Editing a minibinder against a Mammaliicoccus fibrinogen-binding protein

The starting design is a 64-residue minibinder that lays two helices against a mostly helical surface of its target, a fibrinogen-binding protein from Mammaliicoccus.

Starting design: SAEEKLALIKILMGILDPLDDAIEYIESYIEEVGGEDSEEARELLEEVKRIYNIVDKMYHEAFQ

Target: MQLSKKLLLAFTSLGLALTVSIGEADAKQAEQTQVKYNAYDYKKSLDEKVMAAKQAVNKLKRDKTIKSHRVAQRAVNRIHETAGKSYAAEKKKLQKEIDIVLKNNYLR

Here is the predicted structure of the unmutated complex.
Amino acid sequence: MQLSKKLLLAFTSLGLALTVSIGEADAKQAEQTQVKYNAYDYKKSLDEKVMAAKQAVNKLKRDKTIKSHRVAQRAVNRIHETAGKSYAAEKKKLQKEIDIVLKNNYLR
Amino acid sequence: SAEEKLALIKILMGILDPLDDAIEYIESYIEEVGGEDSEEARELLEEVKRIYNIVDKMYHEAFQ
Repeated sequence: MQLSKKLLLAFTSLGLALTVSIGEADAKQAEQTQVKYNAYDYKKSLDEKVMAAKQAVNKLKRDKTIKSHRVAQRAVNRIHETAGKSYAAEKKKLQKEIDIVLKNNYLR
Repeated sequence: SAEEKLALIKILMGILDPLDDAIEYIESYIEEVGGEDSEEARELLEEVKRIYNIVDKMYHEAFQ
């Protein structure tokens, strides 16, 4: 029967995700949800992504390698900008820091 | 120009990140299903990896 159908759906999802990633850092209005049982763990998860991105960007600034850029850019892309204004602001700040490194340096 | 290079690098990262995620997803599916039922997924994984390698090469070259 139909592993092929499930694989096709996974491939279709890949195409959709690729399209969104290429064109867009779009903040969608999240439907209002009651996050009262896991608010602490959710906020901790959001903050950890910001911290990881800061660490990765600092490493890029130090090492100035293509590898460190790959890690830093991926970490910044994972910041949940729609989770709040502070997360959006931090993501934008870190992205500018990456851009400055790329503009001012030759990465090996 | 520096601006064109920066834009290209950003575009290529926008392609590489979803490809990394897709590879991980397909690998997890193969491990979960296993055996002959995973044969089509293994073939898909090889094709996705070929695309990944092409884009990864472009990414490294963009830093030239």

On the binder's first helix, L6 and I9 rest on target L102, K10 pairs with target D99, and M13 lies across target H69, R70 and Q73. Binder D17, D20 and D21 gather around target R74. The second helix brings Y59, H60 and F63 against target I66. All structures and binding effects here come from computation, not measurement. Each mutant is made from, and compared with, the best design so far, which I call the template.

The first edit is D17L, replacing an aspartate that forms a salt bridge with target R74 and a hydrogen bond with N77. The D17L variant is predicted to bind more strongly and becomes the template. The binder shifts, and the leucine settles against target Q73 and R74. These polar residues have hydrocarbon stems, and covering them may be worth more than an exposed charge pair.

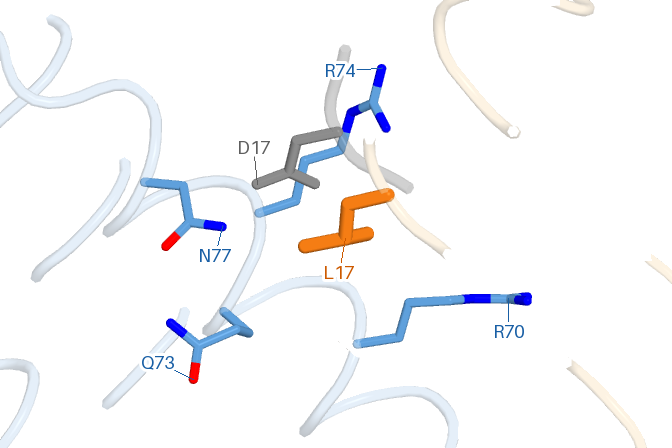
D17L, with the old side chain in gray, the new one in orange, and target R70, Q73, R74 and N77 in blue. These views use one predicted model apiece and draw its polar contacts as dashes; only those that persist from model to model count as bonds in the text.

Y59I replaces a tyrosine that lies against target I66 and H69 and hydrogen-bonds to both. Introduced into the binder, it gives a predicted affinity that is badly compromised. No reliable bound arrangement emerges, perhaps because isoleucine has neither the ring's reach nor its hydroxyl.

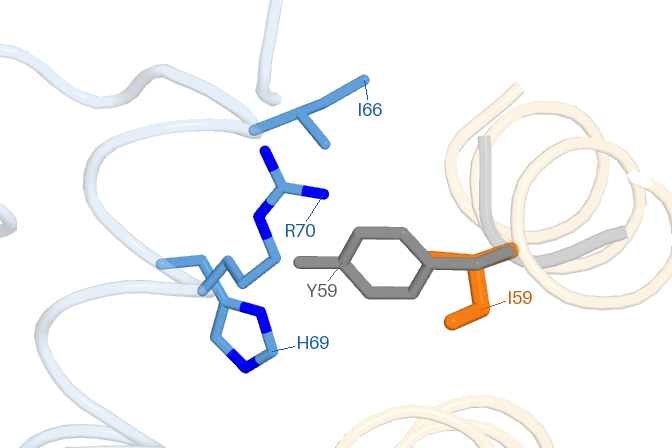
Y59I laid onto the template's pose, with target I66, H69 and R70.

Next is E3Q/K5T/L6I/K10E. Binder E3 and K5 only graze the target, while L6 touches target D99 and L102, and K10 pairs with D99. With these edits, modelled binding drops sharply, and the binder cannot be placed with confidence. K10E is a reasonable suspect, since it points one acid at another, but its effect cannot be separated from the rest.

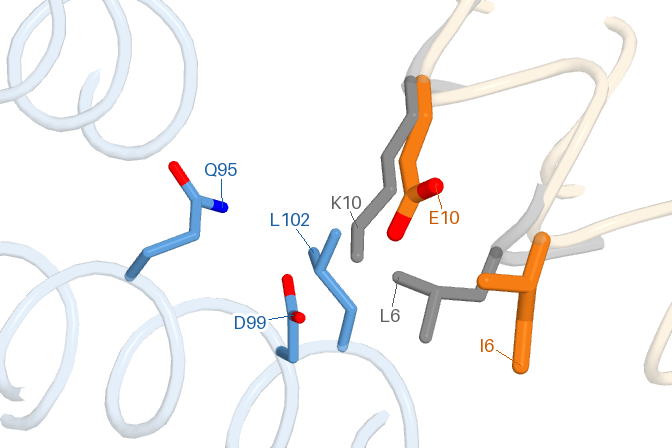
L6I and K10E laid onto the template's pose, with target Q95, D99 and L102.

M13H changes the methionine now resting on target H69 and Q73. Predicted binding strength for this mutant is far lower than for the template, and its position on the target is uncertain. A flexible, nonpolar chain probably fits between these residues in a way that a rigid, polar ring cannot.

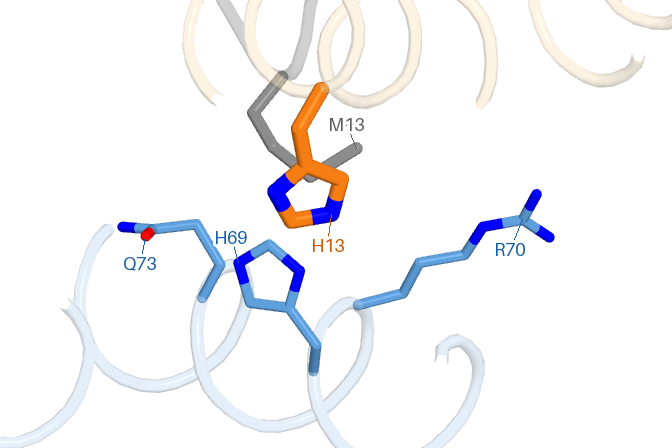
M13H beside target H69, R70 and Q73.

F63V replaces a phenylalanine that touches target I66, H69 and L107. Modelled against the target, the mutant shows a large gain in affinity, and it becomes the template. Valine keeps the I66 and L107 contacts, and its backbone now hydrogen-bonds to the backbone of L107. The binder shifts, gaining a salt bridge from E3 to target K103 and losing one from D56 to target R70. The smaller side chain likely lets the helix end approach the target loop.

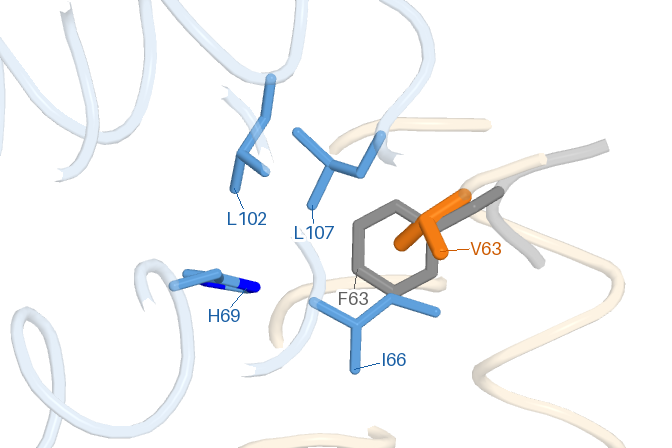
F63V among target I66, H69, L102 and L107.

Y25W/D37W/H60M/V63L changes Y25 and D37, which have no lasting target contact, along with H60 on target I66 and V63 on target I66 and L107. Within the binder, these changes greatly decrease predicted affinity. No dependable pose comes out. Leucine may take up the room that valine freed, although this mutant alone cannot show that.

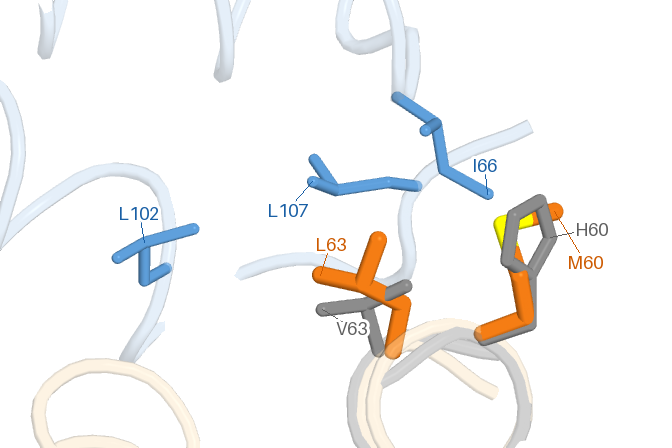
V63L and H60M laid onto the template's pose, with target I66, L102 and L107.

In P18Q/D20E/H60R/E61R, the outgoing D20 pairs with target R70 and R74, H60 touches target I66, and P18 and E61 make no consistent contact. This variant is expected to bind more strongly, so all four edits enter the template. E20 pairs only with target R74, R60 stays on I66, and Q18 and R61 find no steady partner. In the shifted pose, binder Y52 loses its hydrogen bond to target R70. The contacts do not explain the gain. Removing a proline may steady the first helix, but no single edit can be credited.

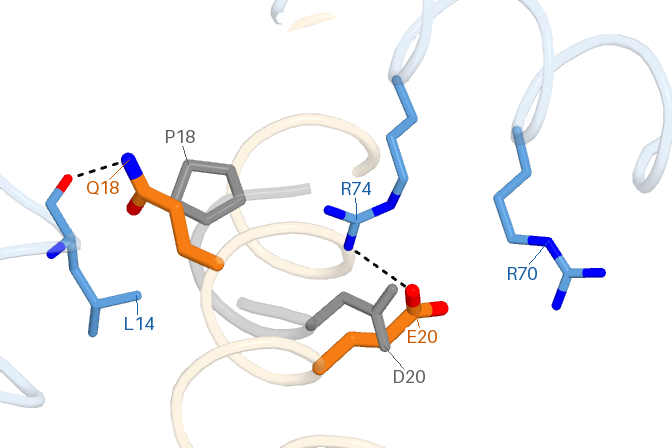
D20E and P18Q, with target L14, R70 and R74.

V63Y replaces the valine that sits on target I66 and L107 and bonds to the L107 backbone. The edit gives a computed affinity that is severely reduced, with no trustworthy placement of the binder. Tyrosine is probably too bulky here, which agrees with valine's advantage over phenylalanine.

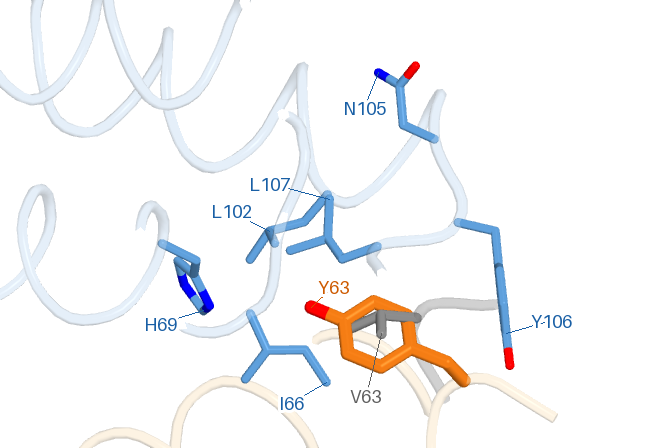
V63Y among target I66, H69, L102, N105, Y106 and L107.

Q64Y changes the binder's terminal glutamine, which leans on target I66 in the template. Binding to the target drops, according to the model. The pose shifts and the tyrosine lies against target R108 instead, a contact that apparently does not make up for leaving I66.

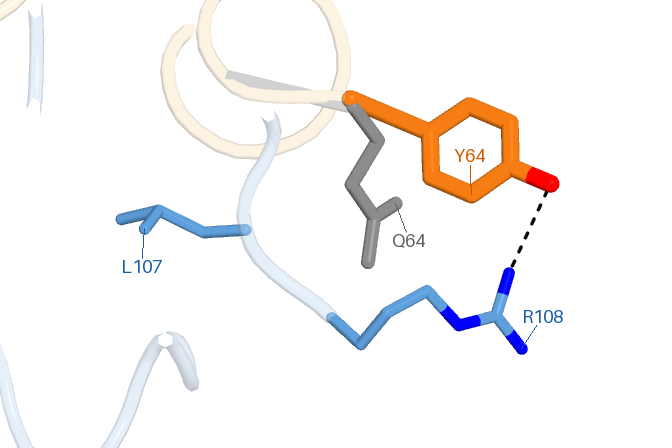
Q64Y near target L107 and R108, with the template laid onto the mutant's pose.

L17W replaces a leucine that by now covers target R70, Q73 and R74 and hydrogen-bonds to R74 through its backbone. Computed binding strength is far below the template's. Tryptophan touches target Q73, R74 and N77, but the R70 contact and the backbone bond disappear, as does the salt bridge from binder D21 to R74. New contacts from binder K5 and D56 do not rescue it. The site seems to suit a medium-sized nonpolar group better than a large ring.

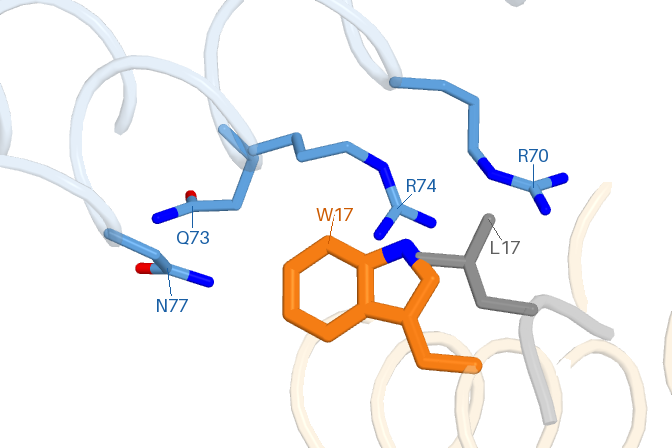
L17W beside target R70, Q73, R74 and N77.

K10E/Y29L/Y59S/R60E alters the lysine paired with target D99, the tyrosine on target I66 and H69, and the arginine on I66, plus Y29, which has no regular partner. Against the target, this mutant shows a large predicted loss in affinity, and no clear binding mode. Charge repulsion at position 10 and removal of the ring at 59 are both plausible causes, but neither is isolated.

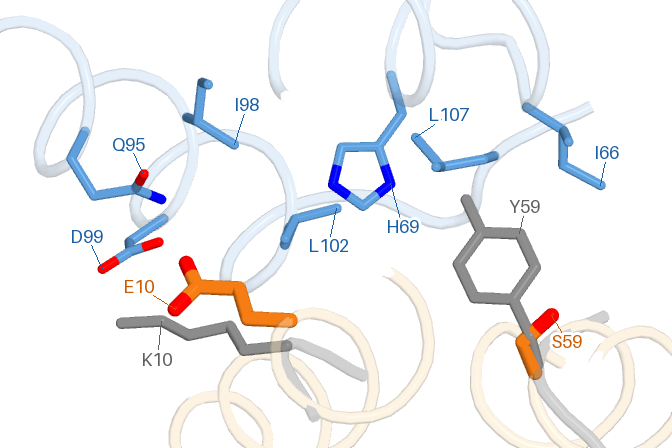
Y59S and K10E laid onto the template's pose, with target residues including I66, H69, D99 and L102.

Q64D swaps the glutamine on target I66 for a shorter, acidic residue. The change decreases the binder's predicted affinity. Aspartate only brushes target Y106 and L107, while the shifted pose brings binder L6 onto target K103. As with tyrosine at this position, losing the I66 contact may be the cost.

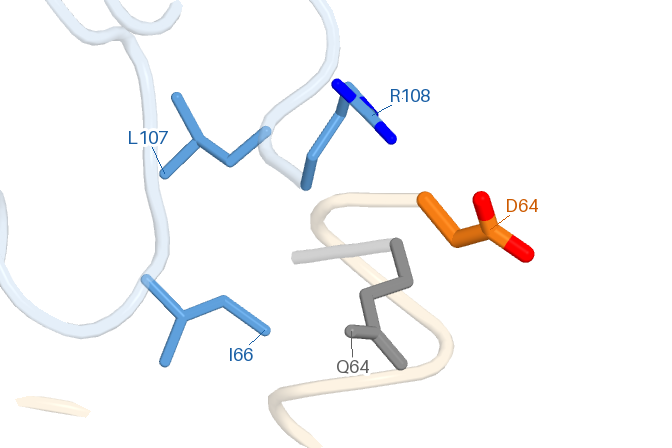
Q64D near target I66, L107 and R108.

V63L now comes alone, adding a carbon to the side chain that touches target I66 and L107. The V63L variant is predicted to bind much less strongly. Leucine still reaches both residues, but the binder moves and the backbone hydrogen bond to L107 is gone. This suggests that being hydrophobic is not enough at 63, and that the side chain must also be compact enough for the backbones to meet.

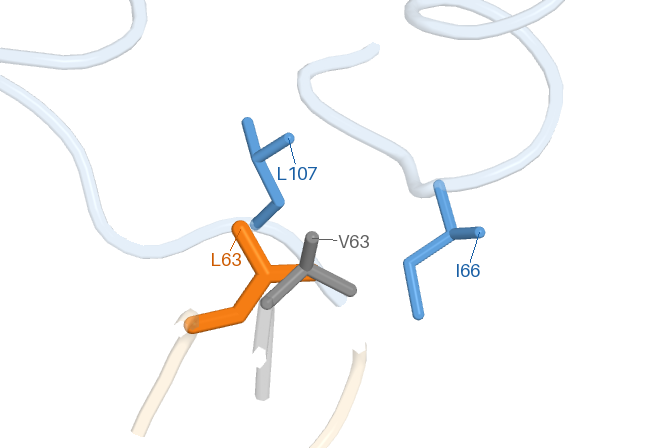
V63L beside target I66 and L107.

Y59I comes up again in the current template, where the tyrosine lies on target I66 and H69 and hydrogen-bonds to H69. Introduced here, it leaves modelled affinity heavily compromised. This time there is a pose to inspect, and in it the isoleucine makes no lasting target contact, while binder I9 comes off target L102. That supports the idea that a short, branched side chain cannot span the gap.

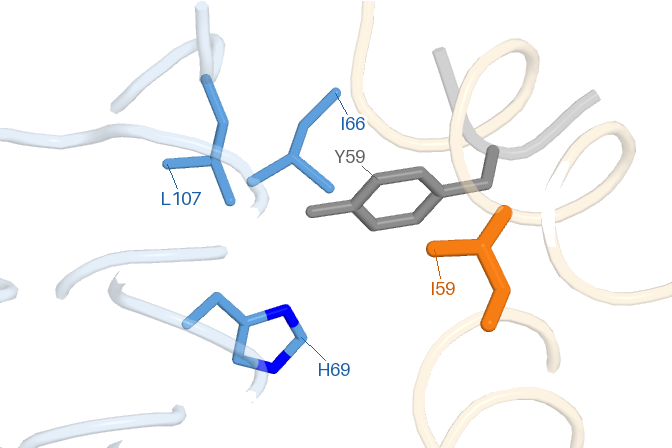
Y59I with target I66, H69 and L107.

L19V shortens a first-helix leucine that has no consistent contact with the target. Predicted binding holds about steady, and the template keeps its leucine. The pose shifts, but valine does not engage the target either, which probably explains why the swap matters so little.

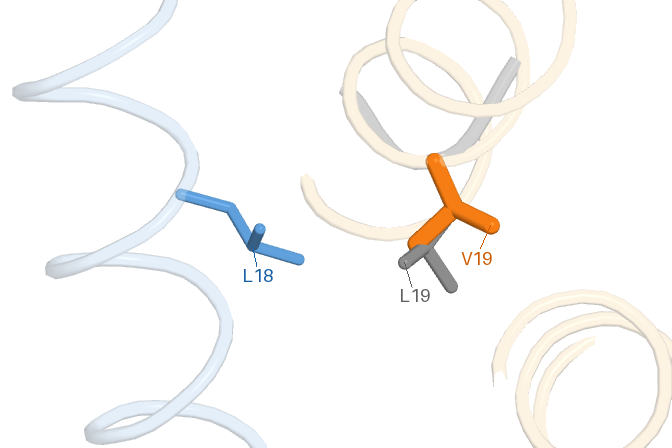
L19V and target L18, with the template laid onto the mutant's pose.

E20Y replaces the glutamate that forms a salt bridge with target R74. Modelled binding strength seems level with the template, and the edit is not kept. Tyrosine only skims R74, so this salt bridge appears dispensable, perhaps because binder D21 pairs with the same arginine.

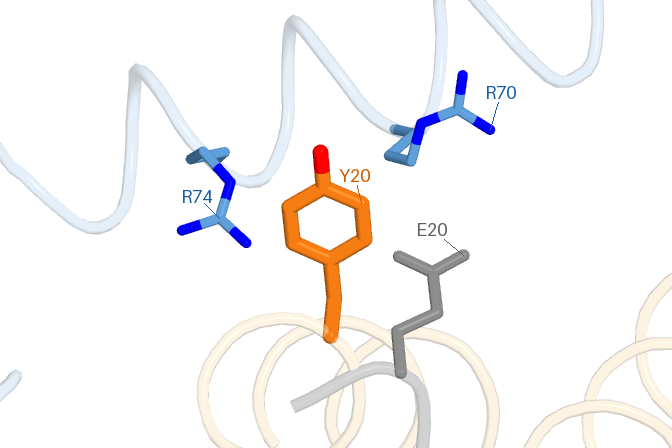
E20Y beside target R70 and R74.

Y59F removes the hydroxyl from the tyrosine that rests on target I66 and H69 and hydrogen-bonds to H69. Computed against the target, the result is a loss in affinity. The ring keeps its contacts but the hydrogen bond goes, while the shifted binder regains one from Y52 to target R70. The loss is milder than with isoleucine, suggesting that ring and hydroxyl each contribute.

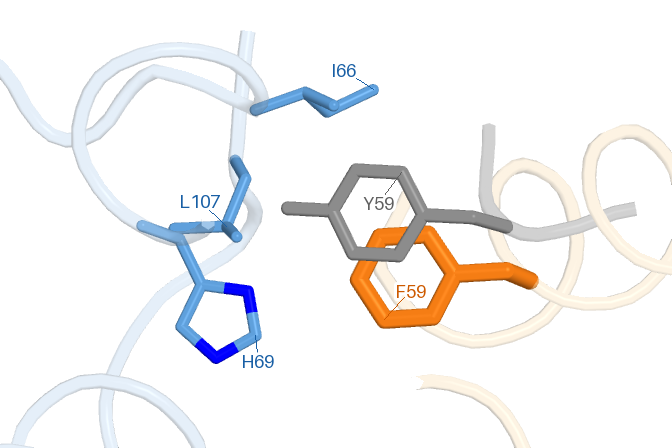
Y59F with target I66, H69 and L107.

M13Y/Q18N/L44S/Q64F changes the methionine on target H69, R70 and Q73 and the glutamine on target I66, along with Q18 and L44, which lack steady contacts. Together, the edits sharply decrease expected affinity, and the bound pose is unresolved. Earlier single edits point to positions 13 and 64 as sensitive, but the blame here cannot be divided.

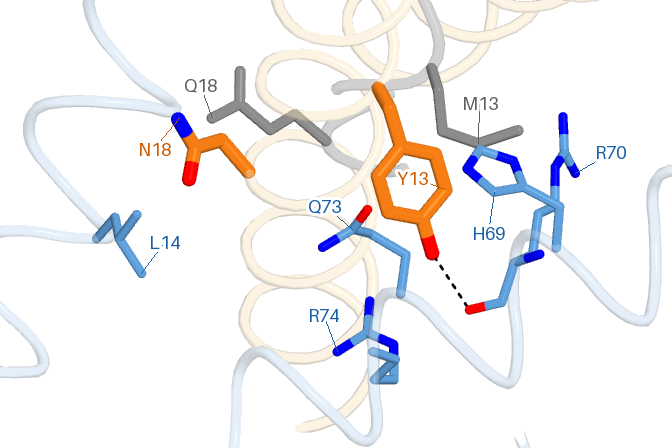
M13Y and Q18N, with target L14, H69, R70, Q73 and R74.

The best design overall carries D17L/P18Q/D20E/H60R/E61R/F63V. It is predicted to bind far more strongly than the starting design, and its interface is modelled with confidence.

Final design: SAEEKLALIKILMGILLQLEDAIEYIESYIEEVGGEDSEEARELLEEVKRIYNIVDKMYRRAVQ

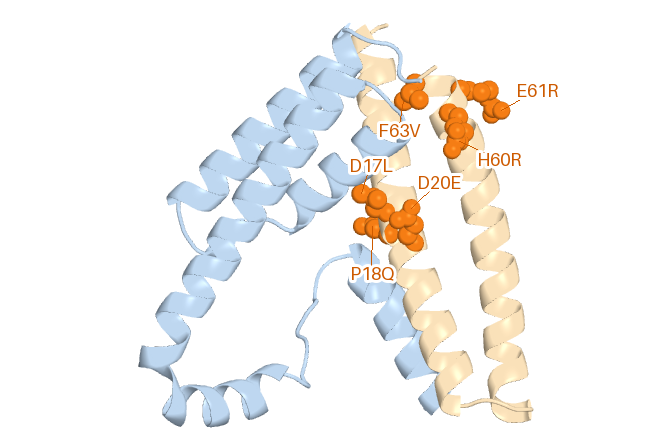
The whole final complex, with the target in pale blue, the binder in pale orange, and side chains that differ from the start as orange spheres.

For this target, the predictions favor a close fit around its I66, H69 and L107. The binder does best with tyrosine at 59, supplying both a ring and a hydrogen bond, and with compact valine at 63, where the backbone can bond to the target loop. Glutamine at 64 is preferred to tyrosine or aspartate. Arginine at 60 also touches target I66, though its own contribution is untested.

Along target H69 to R74, the predictions favor medium-sized nonpolar side chains, methionine at binder position 13 and leucine at 17, even though that surface is polar and charged. Binder E20 and D21 pair with target R74, but the acid at 20 appears optional. Binder L6 and I9 cover target L102, and K10 complements target D99. Keeping that lysine is sensible, although its reversal appears only alongside other edits. The changes to avoid are histidine at 13, tryptophan at 17, loss of the ring or hydroxyl at 59, and leucine or an aromatic residue at 63.